Scientist: The target is a DUF1642 domain-containing protein from Aerococcaceae: MGIFDLFKRKKNVKVEHENTQPTQVTEDFVGLKLSTNTLNVIEPTNEQINQAAEVAINAFDEFVLLEWRSQGGQFAFIQGIGFGTSYRLEYAPIGSQAGYAYVVEGVSLEDAQSYFFEFAEQHKVNFDASWQWQAIV

The starting binder is an antibody Fv: VH: EVQLVESGGGLVQPGRSLRLSCAASGFDFGVYIMHWVRQAPGKGLEWVSGIVGADGRTDYADSVKGRFTISRDNAKNSLYLQMNSLRAEDTALYYCAKAGPYYLPFGNALEYWGQGTLVTVSS VL: DIQMTQSPSSLSASVGDRVTITCRASQSVRNRLNWFQHKPGKAPKLLIYGANNLQSGVPSRFSGSGSGTDFTLTISSLQPEDFATYYCQQSLSGLIITFGQGTKLEIK

Modelled complex:
Amino acid sequence: MGIFDLFKRKKNVKVEHENTQPTQVTEDFVGLKLSTNTLNVIEPTNEQINQAAEVAINAFDEFVLLEWRSQGGQFAFIQGIGFGTSYRLEYAPIGSQAGYAYVVEGVSLEDAQSYFFEFAEQHKVNFDASWQWQAIV
Amino acid sequence: EVQLVESGGGLVQPGRSLRLSCAASGFDFGVYIMHWVRQAPGKGLEWVSGIVGADGRTDYADSVKGRFTISRDNAKNSLYLQMNSLRAEDTALYYCAKAGPYYLPFGNALEYWGQGTLVTVSS
Amino acid sequence: DIQMTQSPSSLSASVGDRVTITCRASQSVRNRLNWFQHKPGKAPKLLIYGANNLQSGVPSRFSGSGSGTDFTLTISSLQPEDFATYYCQQSLSGLIITFGQGTKLEIK
Repeated sequence: MGIFDLFKRKKNVKVEHENTQPTQVTEDFVGLKLSTNTLNVIEPTNEQINQAAEVAINAFDEFVLLEWRSQGGQFAFIQGIGFGTSYRLEYAPIGSQAGYAYVVEGVSLEDAQSYFFEFAEQHKVNFDASWQWQAIV
Repeated sequence: EVQLVESGGGLVQPGRSLRLSCAASGFDFGVYIMHWVRQAPGKGLEWVSGIVGADGRTDYADSVKGRFTISRDNAKNSLYLQMNSLRAEDTALYYCAKAGPYYLPFGNALEYWGQGTLVTVSS
Repeated sequence: DIQMTQSPSSLSASVGDRVTITCRASQSVRNRLNWFQHKPGKAPKLLIYGANNLQSGVPSRFSGSGSGTDFTLTISSLQPEDFATYYCQQSLSGLIITFGQGTKLEIK
């Protein structure tokens, strides 16, 4: 069994990352939240965001979600869904209609991480015309 | 604590209408996909309808399409089901259910359910 | 459109038994398969989401497996409070969801 077989078996094993609070019971929060299939972190560091993005890009049906909520109830998110060597990104700025987002595909890990850092810092991202406003549900 | 409280059920004759309500609390209502699910006596769970947001997409089970209308009022944290042209087979316990946020890949898992409101359609 | 078929329709088992319930989809639902427990007089309760992710607050004796069309819910050591009806639910895309017909788990 080679190193690649070990890697494949590791990809199928659930990795439990502890959050002390139930993540499926959603109460309003204020600030930045990082979520994956197994992880929920309030006020994540850039290192935690980077590590989550490195894992999710290669994992089947994995995602990295950053949510931001202001004290006044404003809400935005950016999400990456991994496809092996690239991300599909979905971005909903403050005031977005529910069910819709700006979408771009084929985003490298490095570029996705840059967008995630921008969102973590500024709670918005600068995007270009390649992003398409569309229904995501 | 998430709470969903259904109301508006009752006994009605075939062909009449009812409007169900679901009062929601404990979460940012407008972000979450909401559903109605029903269970007829002696039967399993049956999905009825879902809605993304106030202006968002809706969809319906074939058995109720054209007769039922789902809606929501995010300012009031309330979900509604307008049921027109009721039939005996619409008799069921109707549940309000909260799914996840519309943007999550597993967002249509029904995380929380109310206790239900009973609709009986009988002569 | 997507039909979900559970097996068995009912099952008798004793406390301490390992119980397996299966769910088959008429077409691939990938890993968008959820499991629910439903007791009379109570609201349904989410147990497993995304085929194999344990919902918070659910005992670790519950587990899920499978992908595509064939899925399994397992209770490793049955407890008295586990006698209930169990449902699978697909949530592949959009708003349309479909439940299986249910599996009633009864005390032997």

Numbering is sequential along each chain, with HC for heavy and LC for light. Where does the antibody sit?

Colleague: HC CDR3 lies across the strands bearing target F63, L65, E67, F75 and F77. HC CDR1 meets target T26, D28 and R69, HC CDR2 reaches the terminal V137, and LC CDR1 faces target D61. All structures and outcomes here are in silico predictions, with binding judged by a model's interface score rather than measured.

Scientist: The starting design is our reference. The first candidate combines HC D28N and Y32H. HC D28 forms a salt bridge with target R69 and a backbone hydrogen bond to target D28, while HC Y32 hydrogen-bonds to target T26. What happens?

Colleague: The modelled interface deteriorates sharply, and the antibody cannot be placed reliably. Losing the charge or shortening the tyrosine could be responsible.

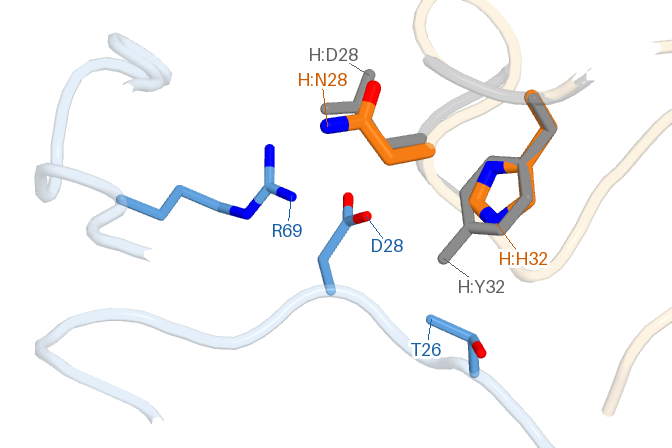
HC D28N and Y32H, overlaid on the reference pose near target T26, D28 and R69, with old side chains gray, new ones orange and target residues blue. Only one of the repeated predictions is pictured each time, with dashes for its possible hydrogen bonds; the text counts only contacts that most of the models share.

Scientist: What about HC D28I with LC S56L? The aspartate pairs with target R69, and the CDR2 serine has no lasting contact.

Colleague: That is inferior by the score. The antibody binds in a different pose, with HC I28 against target Q74 and LC L56 grazing target V25, T26 and K33. The missing salt bridge is a plausible cause, though both positions change.

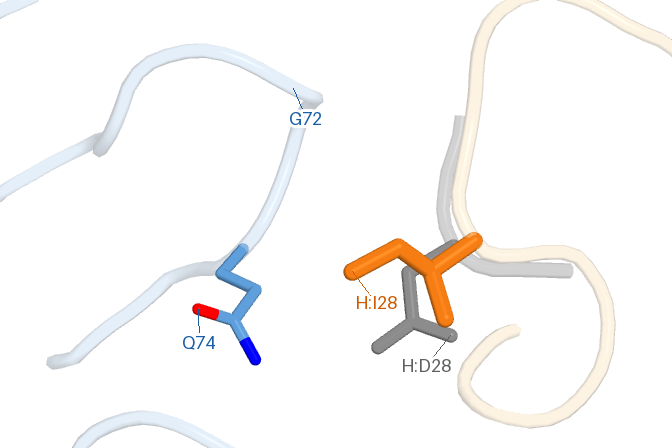
HC D28I near target G72 and Q74, with the reference overlaid on the candidate's pose.

Scientist: Next are HC P105L and LC N31M. The proline rests on target F63, the asparagine against target D61.

Colleague: The calculation strongly disfavors them and finds no dependable pose. Proline may hold CDR3 in shape, and methionine is a poor partner for an acid, but the effects cannot be separated.

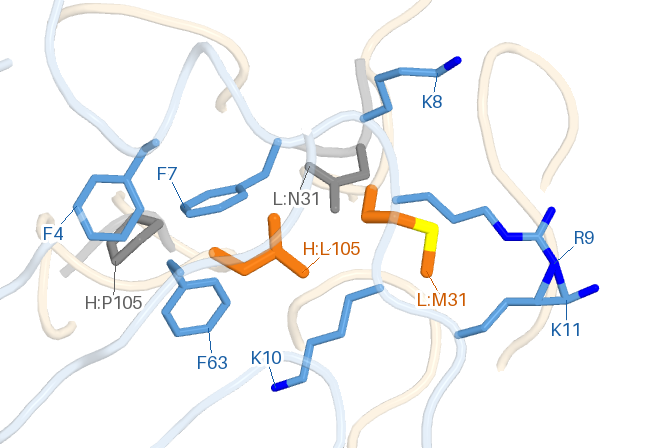
HC P105L and LC N31M, shown with target F4, F7, K8 to K11 and F63.

Scientist: And LC S56L alone, replacing that unengaged serine?

Colleague: Predicted binding is essentially unchanged, so the reference stays. Leucine finds no stable partner either, although a small repositioning adds contacts elsewhere, including HC D55 to target Q97. This points to HC D28I as the likely liability in the earlier pair.

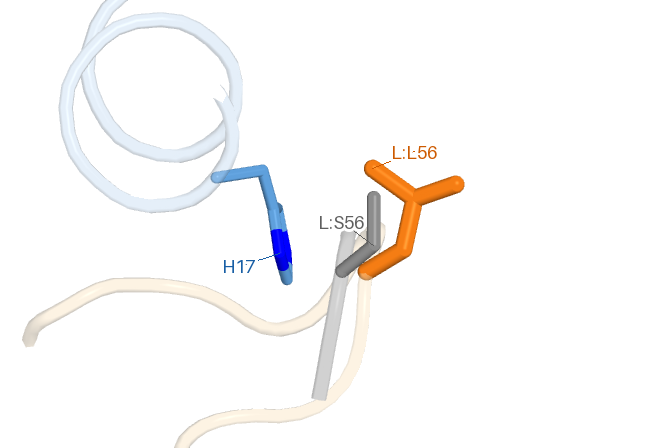
LC S56L and target H17, with the reference overlaid on the candidate's pose.

Scientist: Take HC F27R with LC S56P. The CDR1 phenylalanine only brushes target D28, and the serine is again free.

Colleague: The modelled interface improves, and this becomes the reference. HC R27 lies against target E27 and hydrogen-bonds with it through backbone atoms, while LC P56 skims target Q21. With a shift in pose, HC V52 gains target G99 and HC R57 gains target Y100. Arginine plausibly suits this acidic stretch, but the pair alone cannot assign credit.

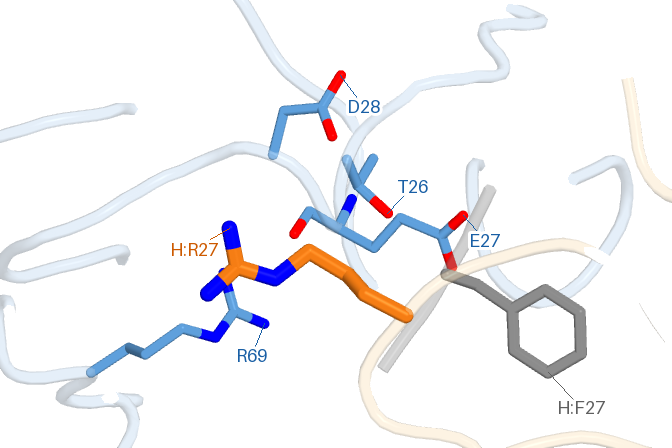
HC F27R beside target T26, E27, D28 and R69.

Scientist: In this reference, LC N31 hydrogen-bonds to target D61. How does LC N31F fare?

Colleague: Predicted binding is reduced. The ring settles against target F60, and HC V52 loses target G99. The aromatic contact apparently does not repay the lost hydrogen bond to the acid.

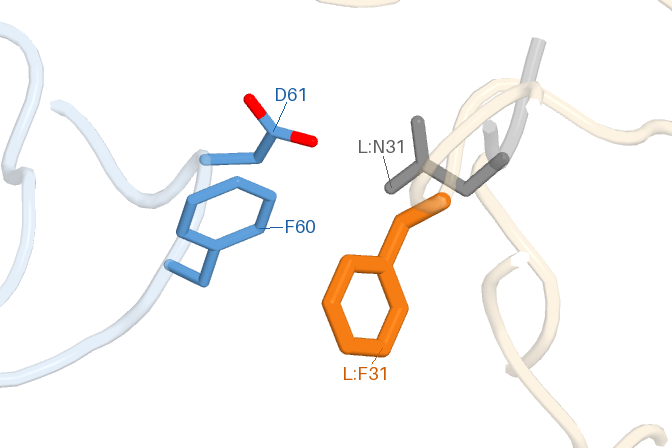
LC N31F beside target F60 and D61.

Scientist: HC V52, in CDR2, sits against target G99 and V137. What does HC V52I do?

Colleague: It scores below the reference. Isoleucine keeps target V137 but trades G99 for A98 as the antibody moves. The extra methyl group may be too much for this space.

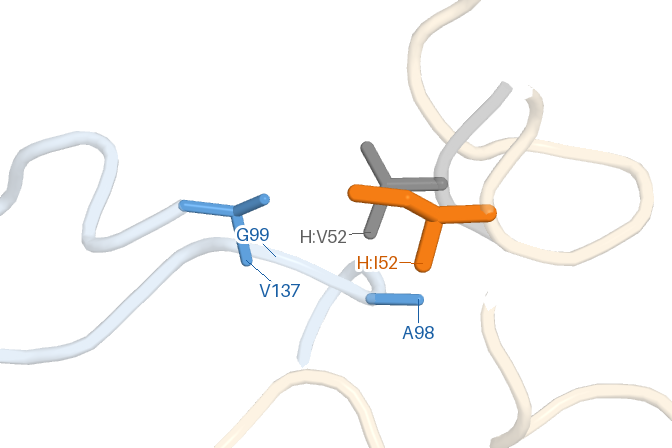
HC V52I among target A98, G99 and V137.

Scientist: Now HC Y103L with P105I. The tyrosine covers target L65, E67, F75 and F77, hydrogen-bonding to E67 and, through its backbone, to Q79. The proline contacts target F63.

Colleague: The pair is far inferior by the score. In a different pose, HC L103 disengages and HC I105 takes over target L65, E67 and F77. Leucine lacks tyrosine's broad ring and hydroxyl, which likely matters, but losing the proline may contribute too.

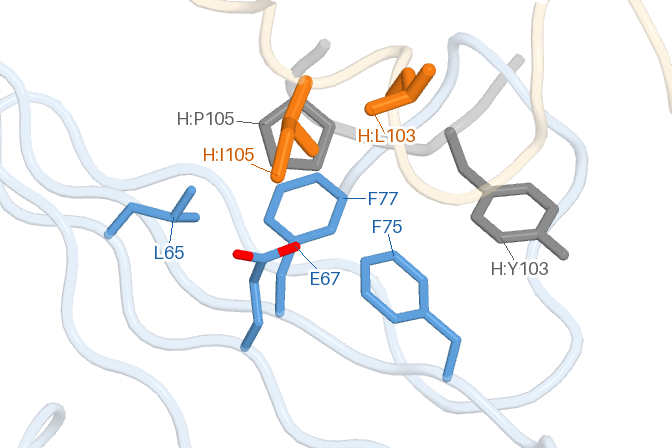
HC Y103L and P105I with target L65, E67, F75 and F77, the reference overlaid on the candidate's pose.

Scientist: Suppose we combine HC P105S and LC P56G? One proline rests on target F63, and the other skims target Q21.

Colleague: Predicted binding falls steeply. HC S105 only grazes target Q79, LC G56 has no partner, and HC CDR2 loses target G99 and Y100. Serine offers little to an aromatic ring, and both mutations could loosen their loops.

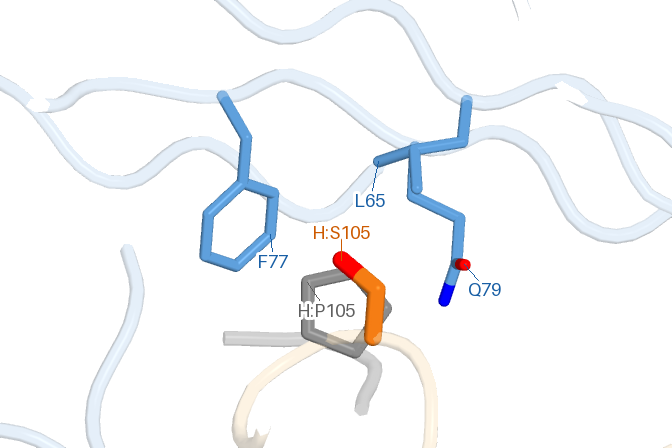
HC P105S near target L65, F77 and Q79, with the reference overlaid on the candidate's pose.

Scientist: What of HC P101V and A109L? Neither of these CDR3 residues consistently touches the target.

Colleague: They are heavily disfavored by the calculation. Neither replacement engages the target, yet the antibody adopts another pose. Direct contacts do not explain it, so perhaps these positions support the loop's shape.

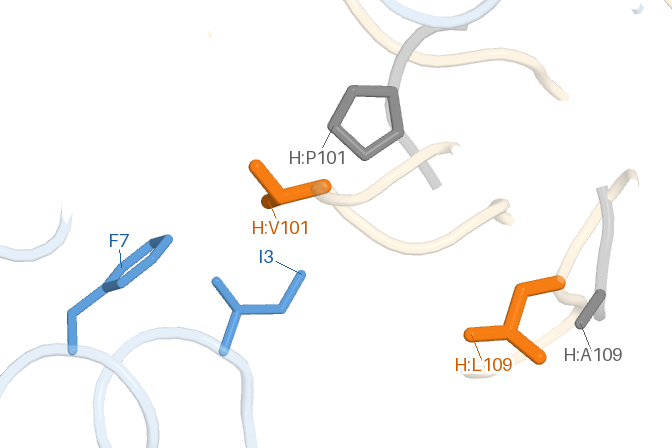
HC P101V and A109L with target I3 and F7, the reference overlaid on the candidate's pose.

Scientist: HC R27F restores the original residue while keeping LC P56. The arginine currently hydrogen-bonds with target E27. What follows?

Colleague: The modelled interface deteriorates. Phenylalanine merely brushes target T26 and D28, and HC V52 loses target G99, though LC R30 gains target F60. This isolates a benefit from arginine, probably its polar, positive side chain beside the acids.

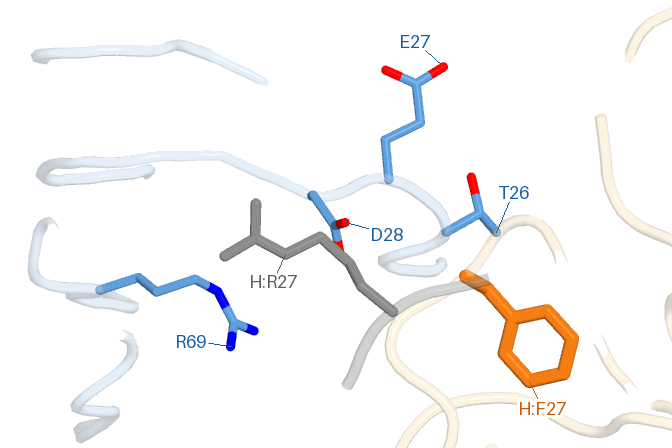
HC R27F beside target T26, E27, D28 and R69.

Scientist: HC G53, in CDR2, lightly touches target A98. And HC G53D?

Colleague: The calculation disfavors it, even though aspartate hydrogen-bonds to target Q97 and lies against A98. The added contacts do not explain the decline. Accommodating a side chain and a charge here may cost more than it returns.

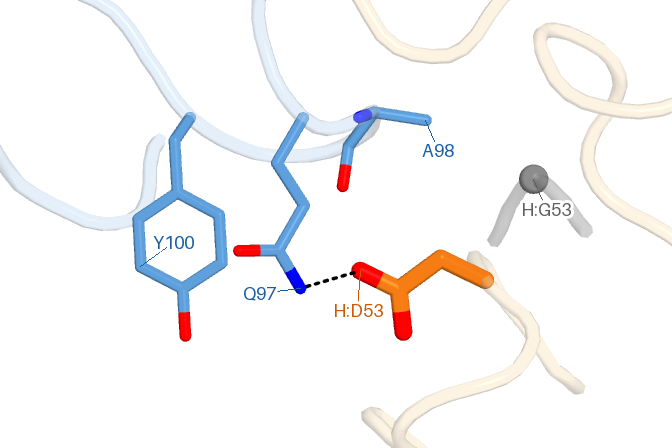
HC G53D beside target Q97, A98 and Y100.

Scientist: LC G94, in CDR3, just reaches target V137. How about LC G94F?

Colleague: Predicted binding drops. The ring does settle on target V137, and HC L104 gains target F63, but HC V52 and R57 lose target G99 and Y100. The bulk seems to nudge HC CDR2 away from that loop.

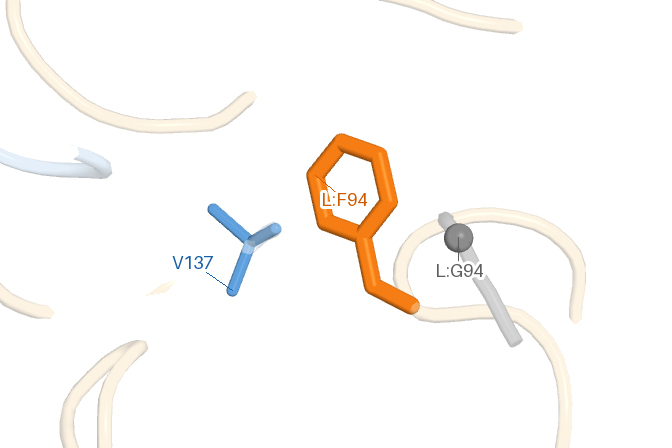
LC G94F and target V137, with the reference overlaid on the candidate's pose.

Scientist: Consider HC G56L with G100I. The CDR2 glycine grazes target Q97, and the CDR3 glycine has no regular contact.

Colleague: This candidate is much inferior by the score. HC L56 is unengaged and HC I100 only skims target V25. HC A54 and D55 gain contacts along target Q97 to Y100, but HC V52 loses target G99, and HC R57 loses both target Y100 and its hydrogen bond to the V137 backbone. Either glycine may permit a turn that bulkier residues resist.

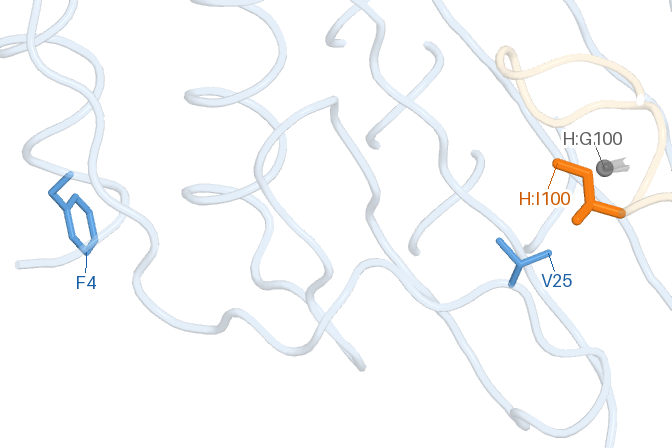
HC G100I shown with target F4 and V25.

Scientist: Returning to the asparagine that hydrogen-bonds to target D61, what does LC N31R do?

Colleague: Predicted binding holds about level, and the reference stays. Arginine keeps target D61, with a backbone hydrogen bond, and adds a salt bridge to target E62. LC G94 also gains a backbone hydrogen bond with target V137. The acidic patch seems to accept either polar residue better than phenylalanine, without rewarding the extra charge.

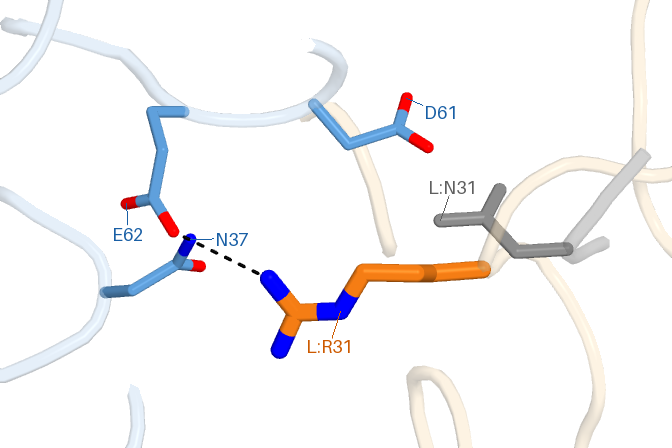
LC N31R near target N37, D61 and E62.

Scientist: HC E111, at the base of CDR3, makes no persistent target contact. What happens with HC E111I?

Colleague: The modelled interface deteriorates severely, leaving no trustworthy placement. Target contacts offer no explanation, though the glutamate may help organize the loop from within the antibody.

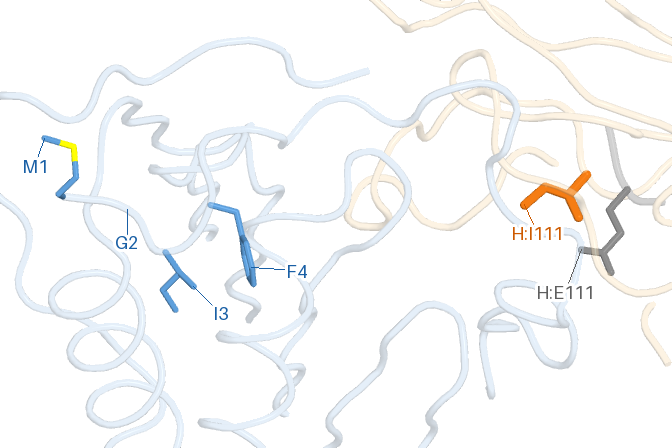
HC E111I shown with target M1, G2, I3 and F4.

Scientist: HC V31, in CDR1, makes only glancing contact with target F75. And HC V31L?

Colleague: It is superior by the score and becomes the reference. Leucine sits firmly against target F75, its longer reach probably closing a hydrophobic gap. The antibody shifts and HC V52 loses target G99, so that contact appears dispensable.

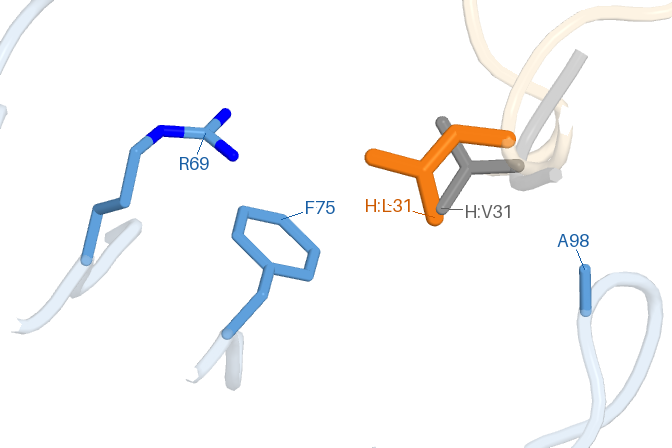
HC V31L near target R69, F75 and A98.

Scientist: Which design comes out best overall?

Colleague: The one carrying HC F27R, HC V31L and LC S56P. Its predicted binding is greatly improved over the start, and its interface is confidently modelled, with HC R27 now forming a salt bridge to target D28.

Its sequence is: VH: EVQLVESGGGLVQPGRSLRLSCAASGRDFGLYIMHWVRQAPGKGLEWVSGIVGADGRTDYADSVKGRFTISRDNAKNSLYLQMNSLRAEDTALYYCAKAGPYYLPFGNALEYWGQGTLVTVSS VL: DIQMTQSPSSLSASVGDRVTITCRASQSVRNRLNWFQHKPGKAPKLLIYGANNLQPGVPSRFSGSGSGTDFTLTISSLQPEDFATYYCQQSLSGLIITFGQGTKLEIK

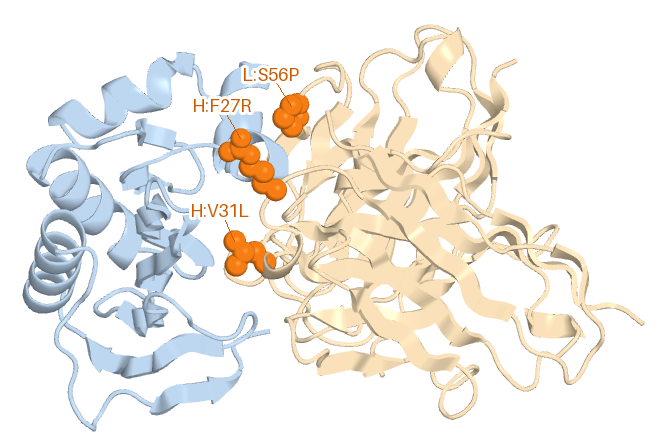
The final complex, with the target pale blue, the binder pale orange and side chains that differ from the start as orange spheres.

Scientist: So what does this target want from a binder?

Colleague: The predictions favor an aromatic and nonpolar center. HC Y103 covers the strands and hydrogen-bonds to target E67, HC Y102 spans target F77, A98, G99, I136 and V137, HC P105 meets target F63, and HC L31 reaches target F75. The tyrosine and proline are supported by their contacts and by paired mutations only.

Around that center, they favor complementary polar residues: arginine at HC 27 beside target E27 and D28, aspartate at HC 28 for target R69, and asparagine or arginine at LC 31, flanked by LC R30 and R32, for target D61. HC R57 holds target Y100 and the V137 backbone. The benefit of LC P56 itself remains unproven.

They disfavor hydrophobic replacements facing those charges, extra bulk at HC V52, HC G53 or LC G94, and replacing HC E111. The paired mutations also argue for leaving HC G56, G100, P101 and A109 alone, even though they have little or no contact with the target.